Side-chain replacements in a minibinder against an Aha1-like domain

The target is an Activator of Hsp90 ATPase homologue 1/2-like C-terminal domain-containing protein from Actinomycetota, and the sequence used here may be one domain of it.

Target sequence: MSTTAVEAIRKTVLVDFTPAEAFDLFTARIASWWPVRTHSYGGDDVTSVVLEPRVGGRLYEVTDKGEQDWGSVLAWEPPHRLLLDWQIGEACGTEVEVTFEPEGPGARVVLEHRGFGESDPRERYAGGWDVVLAPFVESASKKD

Starting minibinder, 63 residues: SYEEERERALRQVYALRRRYWVLPELTAEEVLEEMREVIEENPRHYSTLAEEYREFRRVALGQ

The predicted pose of the binder on its target:
């Protein structure tokens, strides 16, 4: 028997990029779109965001004062799946899974953030992912 | 200058939003209150700042 689990956050976006292009944008090119001014420890001081492309790799921000970890890679399955141990916030032991599947000429990208305890601020993360994913979708657009 | 004032105001707004999203120092309502003050102090940039206010309210409070 278990206590009631806190519901996972699930966000689905459609992008113009193929799964491989979207995976690359989300990972290797994360610094090109991640909104560091509002979603980082360092804010305007952040000079880069790095996601190391392998199981056990780190996801972290860089400032002149060093590195600050956001999490680590639990699964690295390009171009279709990334799983992260998410460590942003105090004692947060949650997981973020991102999948990339064909949808017409582009991709359906699904982000699922799960593992919240009852005292975790789930609603803050739900709103936060809306802010984060908007520039991703914009960057994954093949427009004028 | 106009652009310098605009960037300074936006920097304040982004720092306030970060204090909610990552550095949970403020509630969403406190961020909105502080943003209203930034708007009042920067009437030349009302359109830009009001847009930021409405977007934050939408994503943080569902309004």
């Amino acid at each position: 028997m278990s206590t009631t689990a806190v519901e996972a956050i699930r966000k689905t976006v459609l992008v113009d990029f193929t799964p491989a292009e979207a995976f690359d944008l989300f990972t290797a090119r994360i610094a090109s779109w991640w909104p560091v001014r509002t979603h980082s420890y360092g804010g305007d001081d952040v000079t880069s965001v790095v996601l190391e492309p392998r199981v056990g790799g780190r996801l972290y921000e860089v400032t002149d004062k060093g590195e600050q970890d956001w999490g680590s890679v639990l699964a690295w399955e390009p171009p279709h799946r990334l799983l992260l141990d998410w460590q942003i916030g105090e004692a947060c032991g949650t997981e973020v899974e991102v999948t990339f599947e064909p949808e017409g000429p582009g991709a359906r990208v699904v982000l699922e953030h799960r593992g919240f305890g009852e005292s975790d601020p789930r609603e803050r993360y739900a709103g936060g992912w809306d802010v984060v994913l908007a520039p991703f979708v914009e960057s994954a657009s093949k427009k004028d | 200058s106009y652009e310098e004032e605009r960037e300074r105001a936006l920097r304040q707004v982004y720092a306030l939003r970060r204090r909610y999203w990552v550095l949970p120092e403020l509630t969403a309502e406190e961020v909105l209150e502080e943003m209203r003050e930034v708007i009042e102090e920067n009437p030349r940039h009302y359109s830009t700042l009001a847009e930021e206010y409405r977007e934050f309210r939408r994503v943080a409070l569902g309004q």

The site on the target combines a loop running from V36 to D44, a second loop from I88 to E90, and a helical surface formed by R124, G127, G128, D130 and V131. The binder meets it mainly with its first helix. All structures and effects described here come from a model's prediction of the interface, not from measurement. Each variant is made from, and compared with, the best design so far, called the parent sequence.

The first variant is W21A. This tryptophan, in the binder's first helix, lies against the target's H39, R124, G127, G128 and V131. Predicted binding is much weaker, and the model cannot place the binder with confidence. Glycines leave room on a helix surface for a broad, flat ring, and alanine is probably far too small to cover that patch.

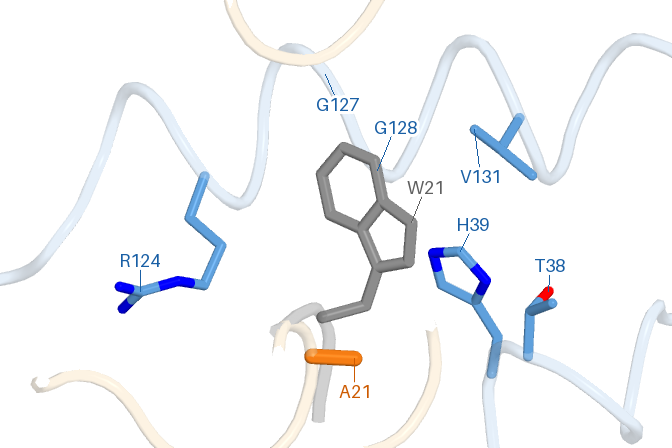
W21A overlaid on the parent's pose near target H39, R124, G127, G128 and V131, with the old side chain gray, the new one orange and target residues blue. In every panel, a dashed line is a polar contact in that particular model; some don't hold up in repeat predictions, and the text doesn't count them.

Next door, V22Y replaces a valine that touches the target's H39, S40, Y41 and I88. By the model, this variant is far less likely to bind. No reliable arrangement of the complex emerges, which suggests that the space between the two target loops does not suit a large aromatic ring.

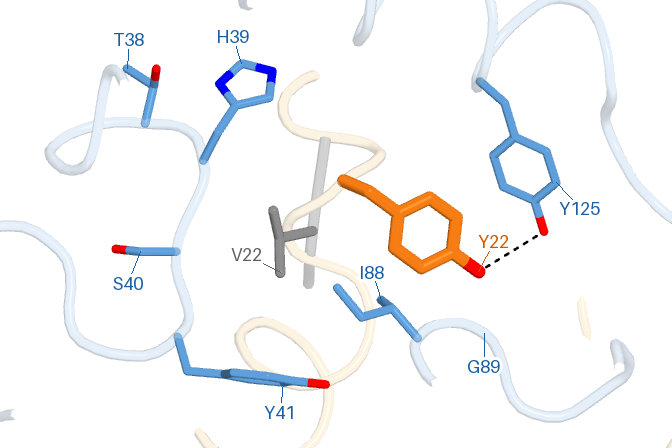
V22Y beside target H39, S40, Y41 and I88.

Near the start of the same helix, E7Y replaces a glutamate that forms a salt bridge with target R37. Predicted affinity decreases sharply, and the binder's position becomes uncertain. Losing the charge pair is a plausible cause, though the added bulk may also matter.

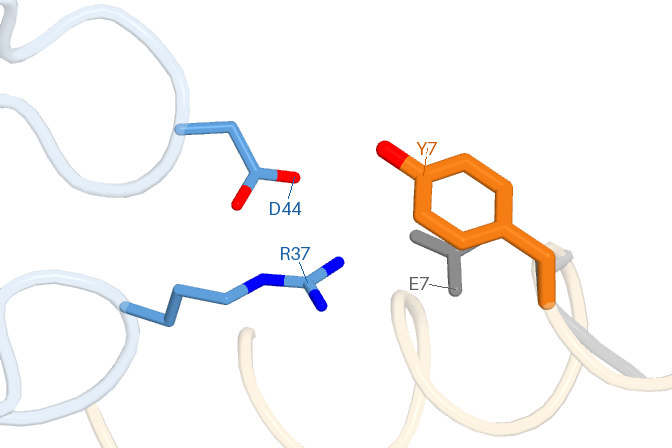
E7Y overlaid on the parent's pose, with target R37 and D44.

R18W changes a first-helix arginine that rests on T38 and G43 of the target loop. The variant is predicted to bind far worse. There is no trustworthy pose to inspect, but a rigid double ring may be unable to follow the loop as a slender, flexible arginine can.

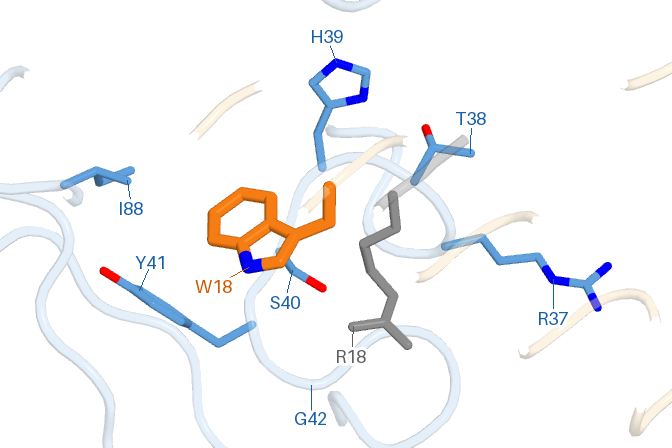
R18W with the target loop from R37 to G42.

R18Y puts a smaller aromatic, one with a hydroxyl, in place of that arginine beside target T38 and G43. The replacement is predicted to be very harmful, again leaving the binder without a dependable placement. Both rings remove a positive charge as well as changing the shape, so either could be responsible.

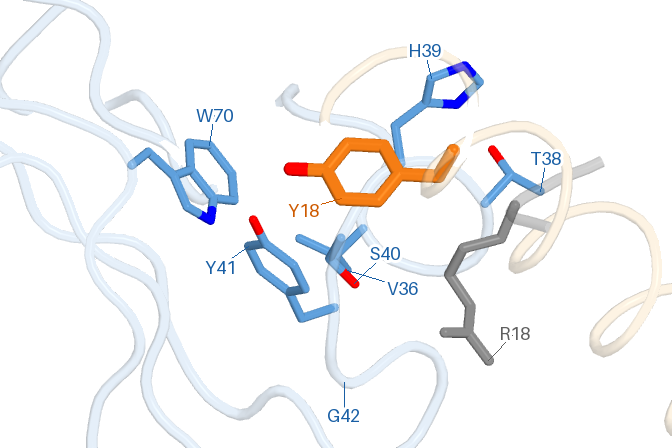
R18Y among target V36, T38, H39, S40, Y41 and G42.

V22I adds a single methylene to the valine that contacts target H39, S40, Y41 and I88. Predicted binding is far weaker, and the model settles on no convincing complex. Isoleucine keeps valine's hydrophobic, branched character, so this result, taken with the tyrosine variant, points to a tight limit on size.

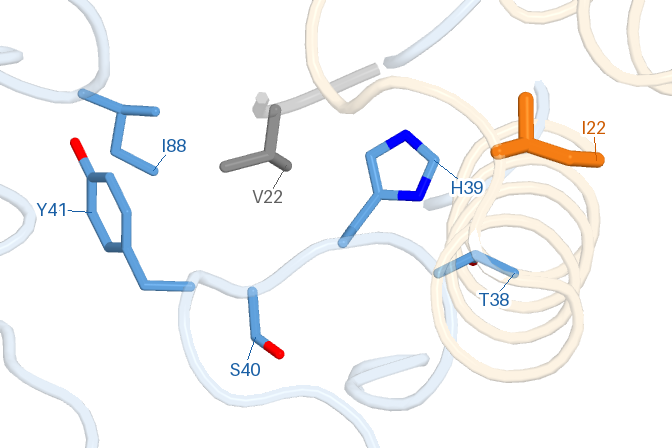
V22I overlaid on the parent's pose, near target H39, S40, Y41 and I88.

P24G lies in the loop after the binder's first helix, where proline only grazes target R124. This variant is predicted to bind better, and it becomes the parent sequence. The glycine makes no lasting contact itself, but binder W21 gains a backbone hydrogen bond to target R124, and V59 in the binder's third helix now touches target G127. A more flexible loop may let the neighbouring residues settle against the target helix.

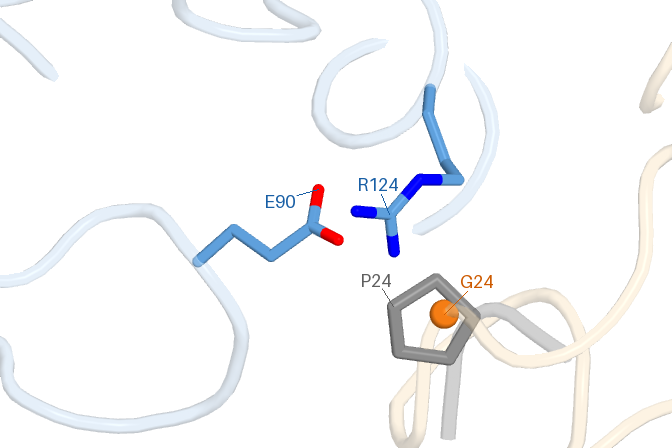
P24G with target E90 and R124.

With G24 carried forward, Y14K replaces a first-helix tyrosine that leans on target R37 and T38. Predicted affinity decreases greatly, and no pose can be trusted. Lysine lacks the ring's flat packing surface and would bring a positive charge near the target arginine, both of which probably count against it.

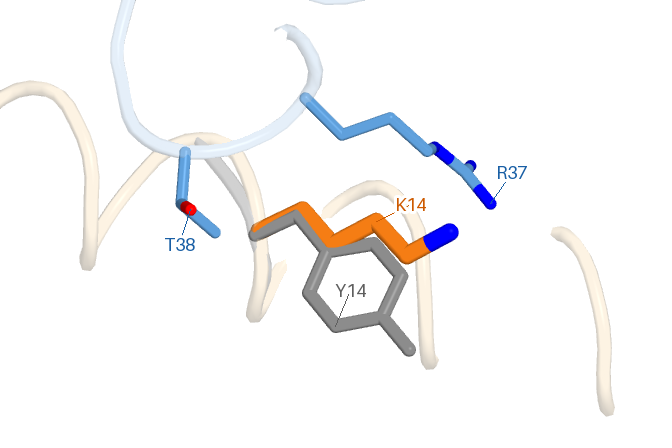
Y14K overlaid on the parent's pose, beside target R37 and T38.

R18K exchanges one positive side chain for another. In the current parent sequence, the arginine touches target T38, S40 and G43 and donates a hydrogen bond to the backbone of target Y41. The variant is less likely to bind, by the model. Lysine keeps the hydrogen bond and the T38 contact but loses S40 and G43, so charge alone seems unable to substitute for arginine's broad guanidinium group.

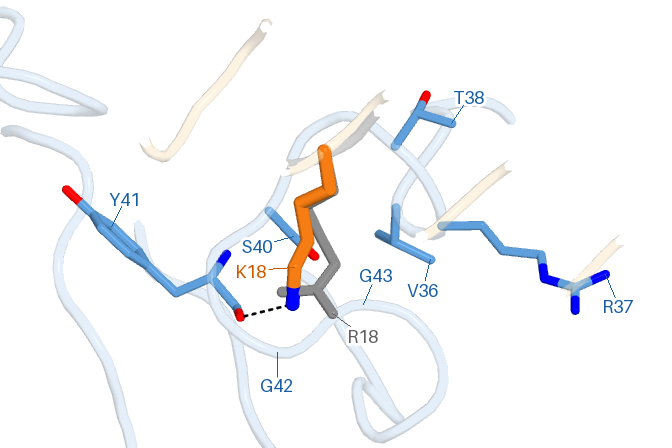
R18K with target T38, S40, Y41 and G43.

E7R reverses the charge of the glutamate paired with target R37. Predicted binding is weaker. The new arginine finds no stable partner on the target, as might be expected when an attraction gives way to two like charges.

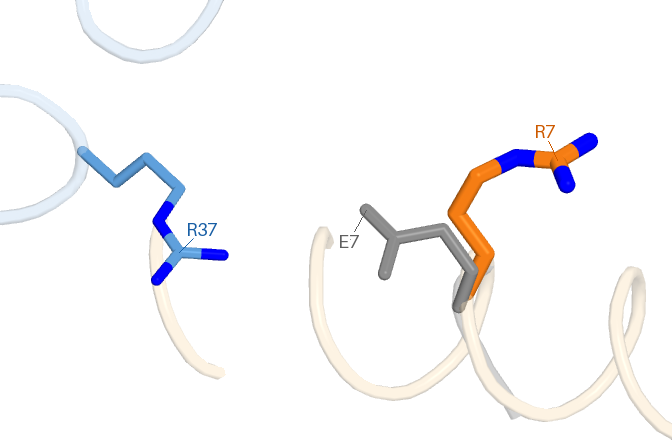
E7R and target R37.

E7V instead puts a small hydrophobic residue in place of the glutamate that bridges to target R37. This variant is predicted to bind worse. Valine makes no consistent target contact, and because it is neutral, the result suggests that losing the salt bridge is costly even without repulsion.

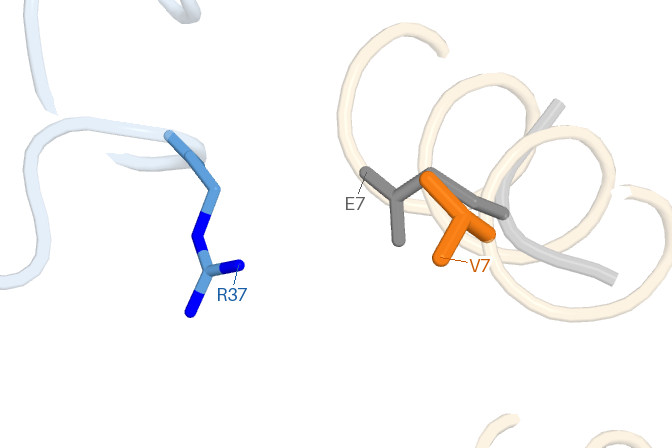
E7V shown with target R37.

H45F changes a binder loop histidine that has no regular contact with the target. Predicted affinity is essentially unchanged, and the parent sequence is kept. The phenylalanine also stays out of the interface. The backbone hydrogen bonds from binder Y20 and W21 to target R124 disappear at no evident cost, a reason for caution in crediting such a bond for the effect of P24G.

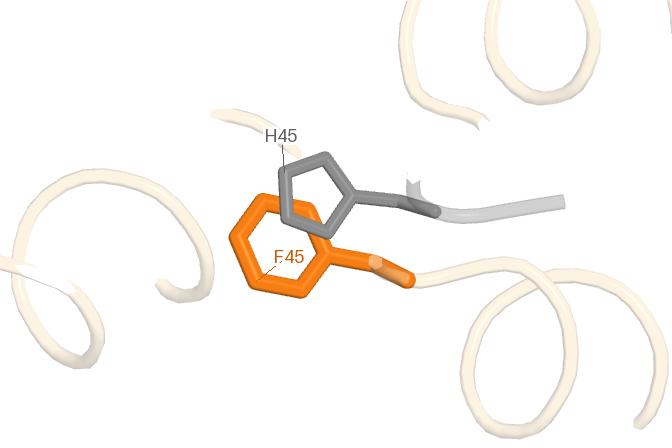
H45F, with no target residue near enough to draw.

R11E reverses a charge in the first helix. The arginine lies against target D44 and forms a salt bridge with it, while also sitting near the positive target R37. The replacement is predicted to be harmful. Glutamate ends up close to the negative D44 and gains no bridge to R37, so it apparently trades a favorable pair for a repulsive one.

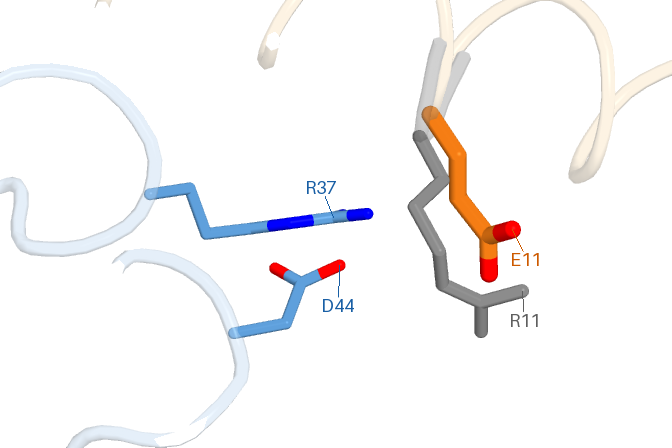
R11E with target R37 and D44.

R18L substitutes a hydrophobic side chain for the arginine that contacts target T38, S40 and G43 and bonds to the Y41 backbone. By the model, binding becomes much less likely, with no well-defined placement. Leucine's side chain has neither a charge nor a hydrogen-bond donor. Of the replacements at this position, lysine costs least, which suggests that the target loop favors a long, positive donor.

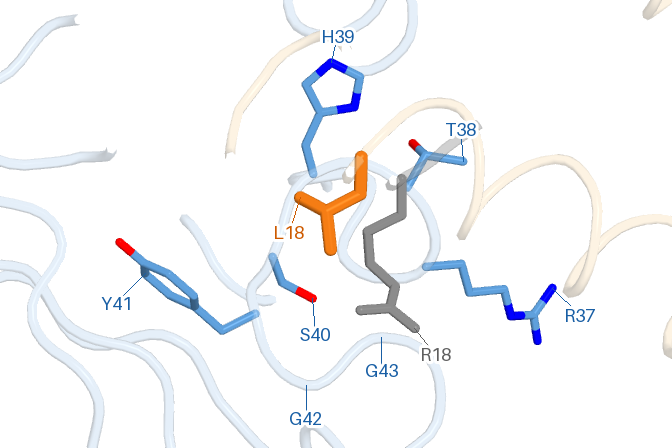
R18L along the target loop from R37 to G43.

E7Y is now tried in the parent sequence containing G24, again replacing the salt-bridge partner of target R37. Predicted binding is much weaker. Here the tyrosine forms a hydrogen bond to R37, while binder R11 loses its packing against target D44. A neutral hydrogen bond seems a poor substitute for the charge pair, and disturbing the neighbouring contact may explain why tyrosine costs more than valine or arginine.

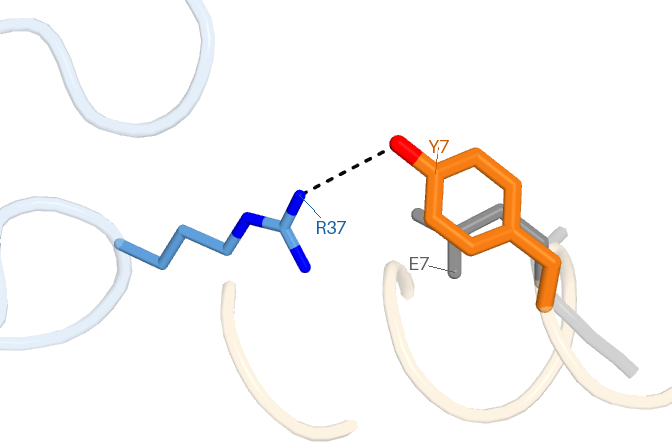
E7Y next to target R37.

R17Q replaces a first-helix arginine that rests against target T38 with a shorter, neutral residue. Predicted affinity increases greatly, and this variant becomes the parent sequence. Glutamine touches the same threonine, so the contacts do not explain the gain. One possibility is that it relieves crowding of positive charge near binder R18 and target R37.

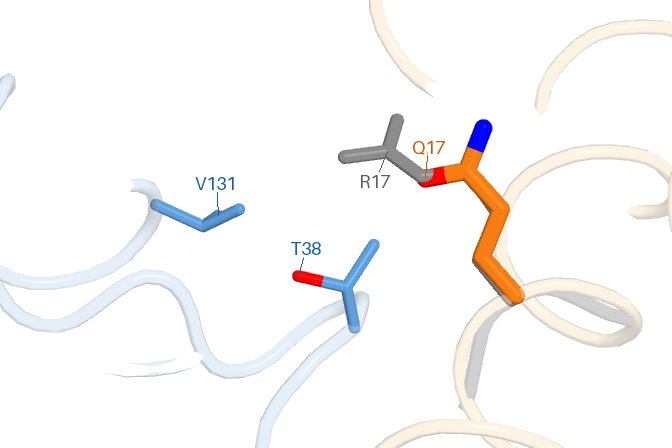
R17Q with target T38 and V131.

With Q17 and G24 both in place, V59R changes the third-helix valine that touches target V131. The variant is predicted to bind about as well as the parent sequence and is not carried forward. Arginine keeps the V131 contact and also reaches target D130, a reminder that an added contact need not improve a design.

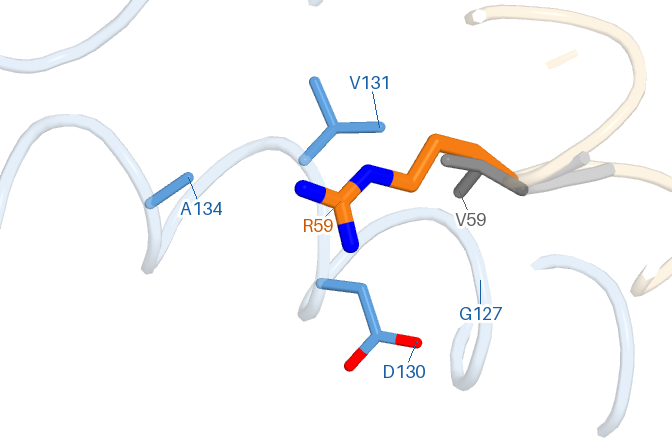
V59R near target G127, D130, V131 and A134.

Y20F removes the hydroxyl from a first-helix tyrosine that lies against target R124 and makes a backbone hydrogen bond to it. The replacement is predicted to be harmless but brings no gain, so the parent sequence stays. Phenylalanine preserves both interactions, which implies that the hydroxyl contributes little.

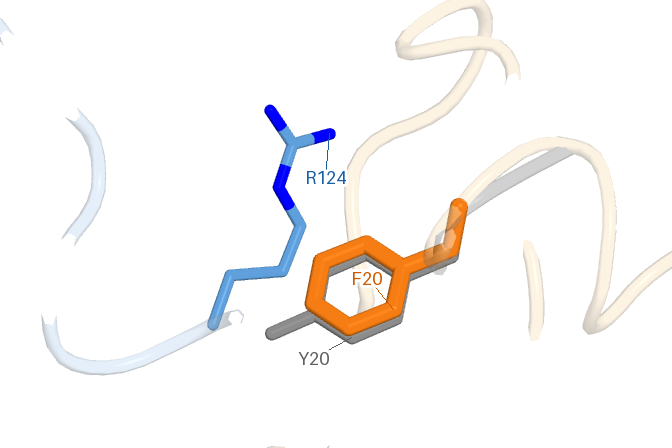
Y20F beside target R124.

W21H puts a smaller, more polar ring in place of the tryptophan spanning target H39, R124, G127, G128 and V131. Predicted affinity decreases. Histidine retains only the H39 contact. Binder R18 also changes partners, giving up its hydrogen bond to the target's Y41 backbone to touch target R37 and bond to its backbone instead. As with alanine, the likely problem is a side chain too small to reach from the target loop across to the helix.

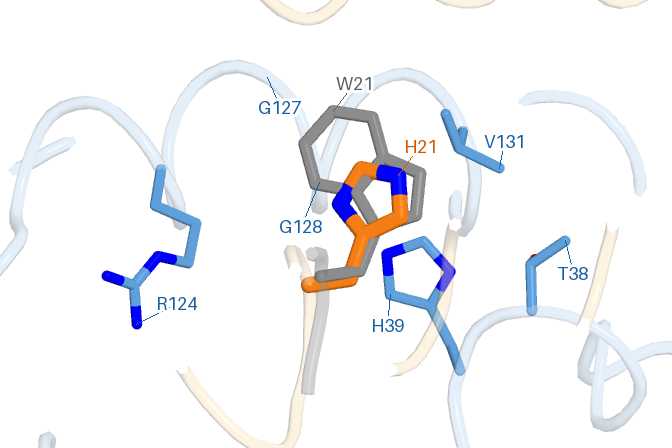
W21H with target H39, R124, G127, G128 and V131.

The best design overall carries R17Q and P24G. It is predicted to bind far better than the starting minibinder, and its interface is modelled with confidence.

Final sequence: SYEEERERALRQVYALQRRYWVLGELTAEEVLEEMREVIEENPRHYSTLAEEYREFRRVALGQ

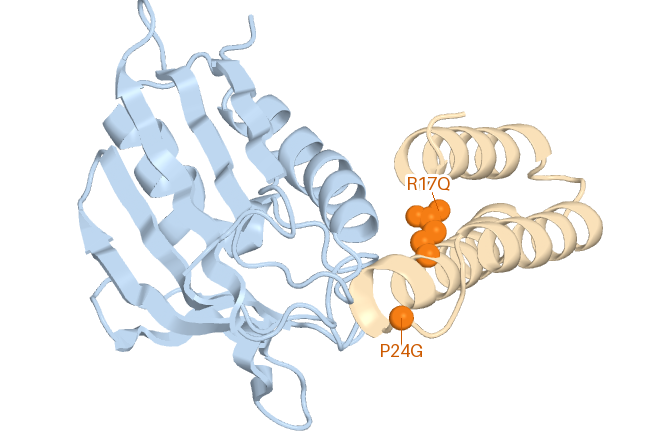
The whole final complex, with the target pale blue, the binder pale orange and the replacements R17Q and P24G as orange spheres.

Against this target, the predictions favor a binder helix that follows the V36 to D44 loop and lays a large ring on the neighbouring target helix. Binder positions 14, 18, 21 and 22 appear to carry the core of the interface. They favor tyrosine at 14 against target R37 and T38, arginine at 18 to fit along the loop and bond to its backbone, tryptophan at 21 over the target's helical glycines, and a compact valine at 22. Complementary charges support this core, with binder E7 facing target R37 and binder R11 facing target D44.

Elsewhere on the binder, the model prefers glutamine to arginine at 17 and glycine to proline at 24, although the reasons are uncertain. It tolerates phenylalanine at 20 or 45 and arginine at 59. The predictions argue against shrinking binder residue 21, enlarging 22, putting lysine at 14, placing an aromatic or hydrophobic residue at 18, or breaking either salt bridge, especially with tyrosine at 7.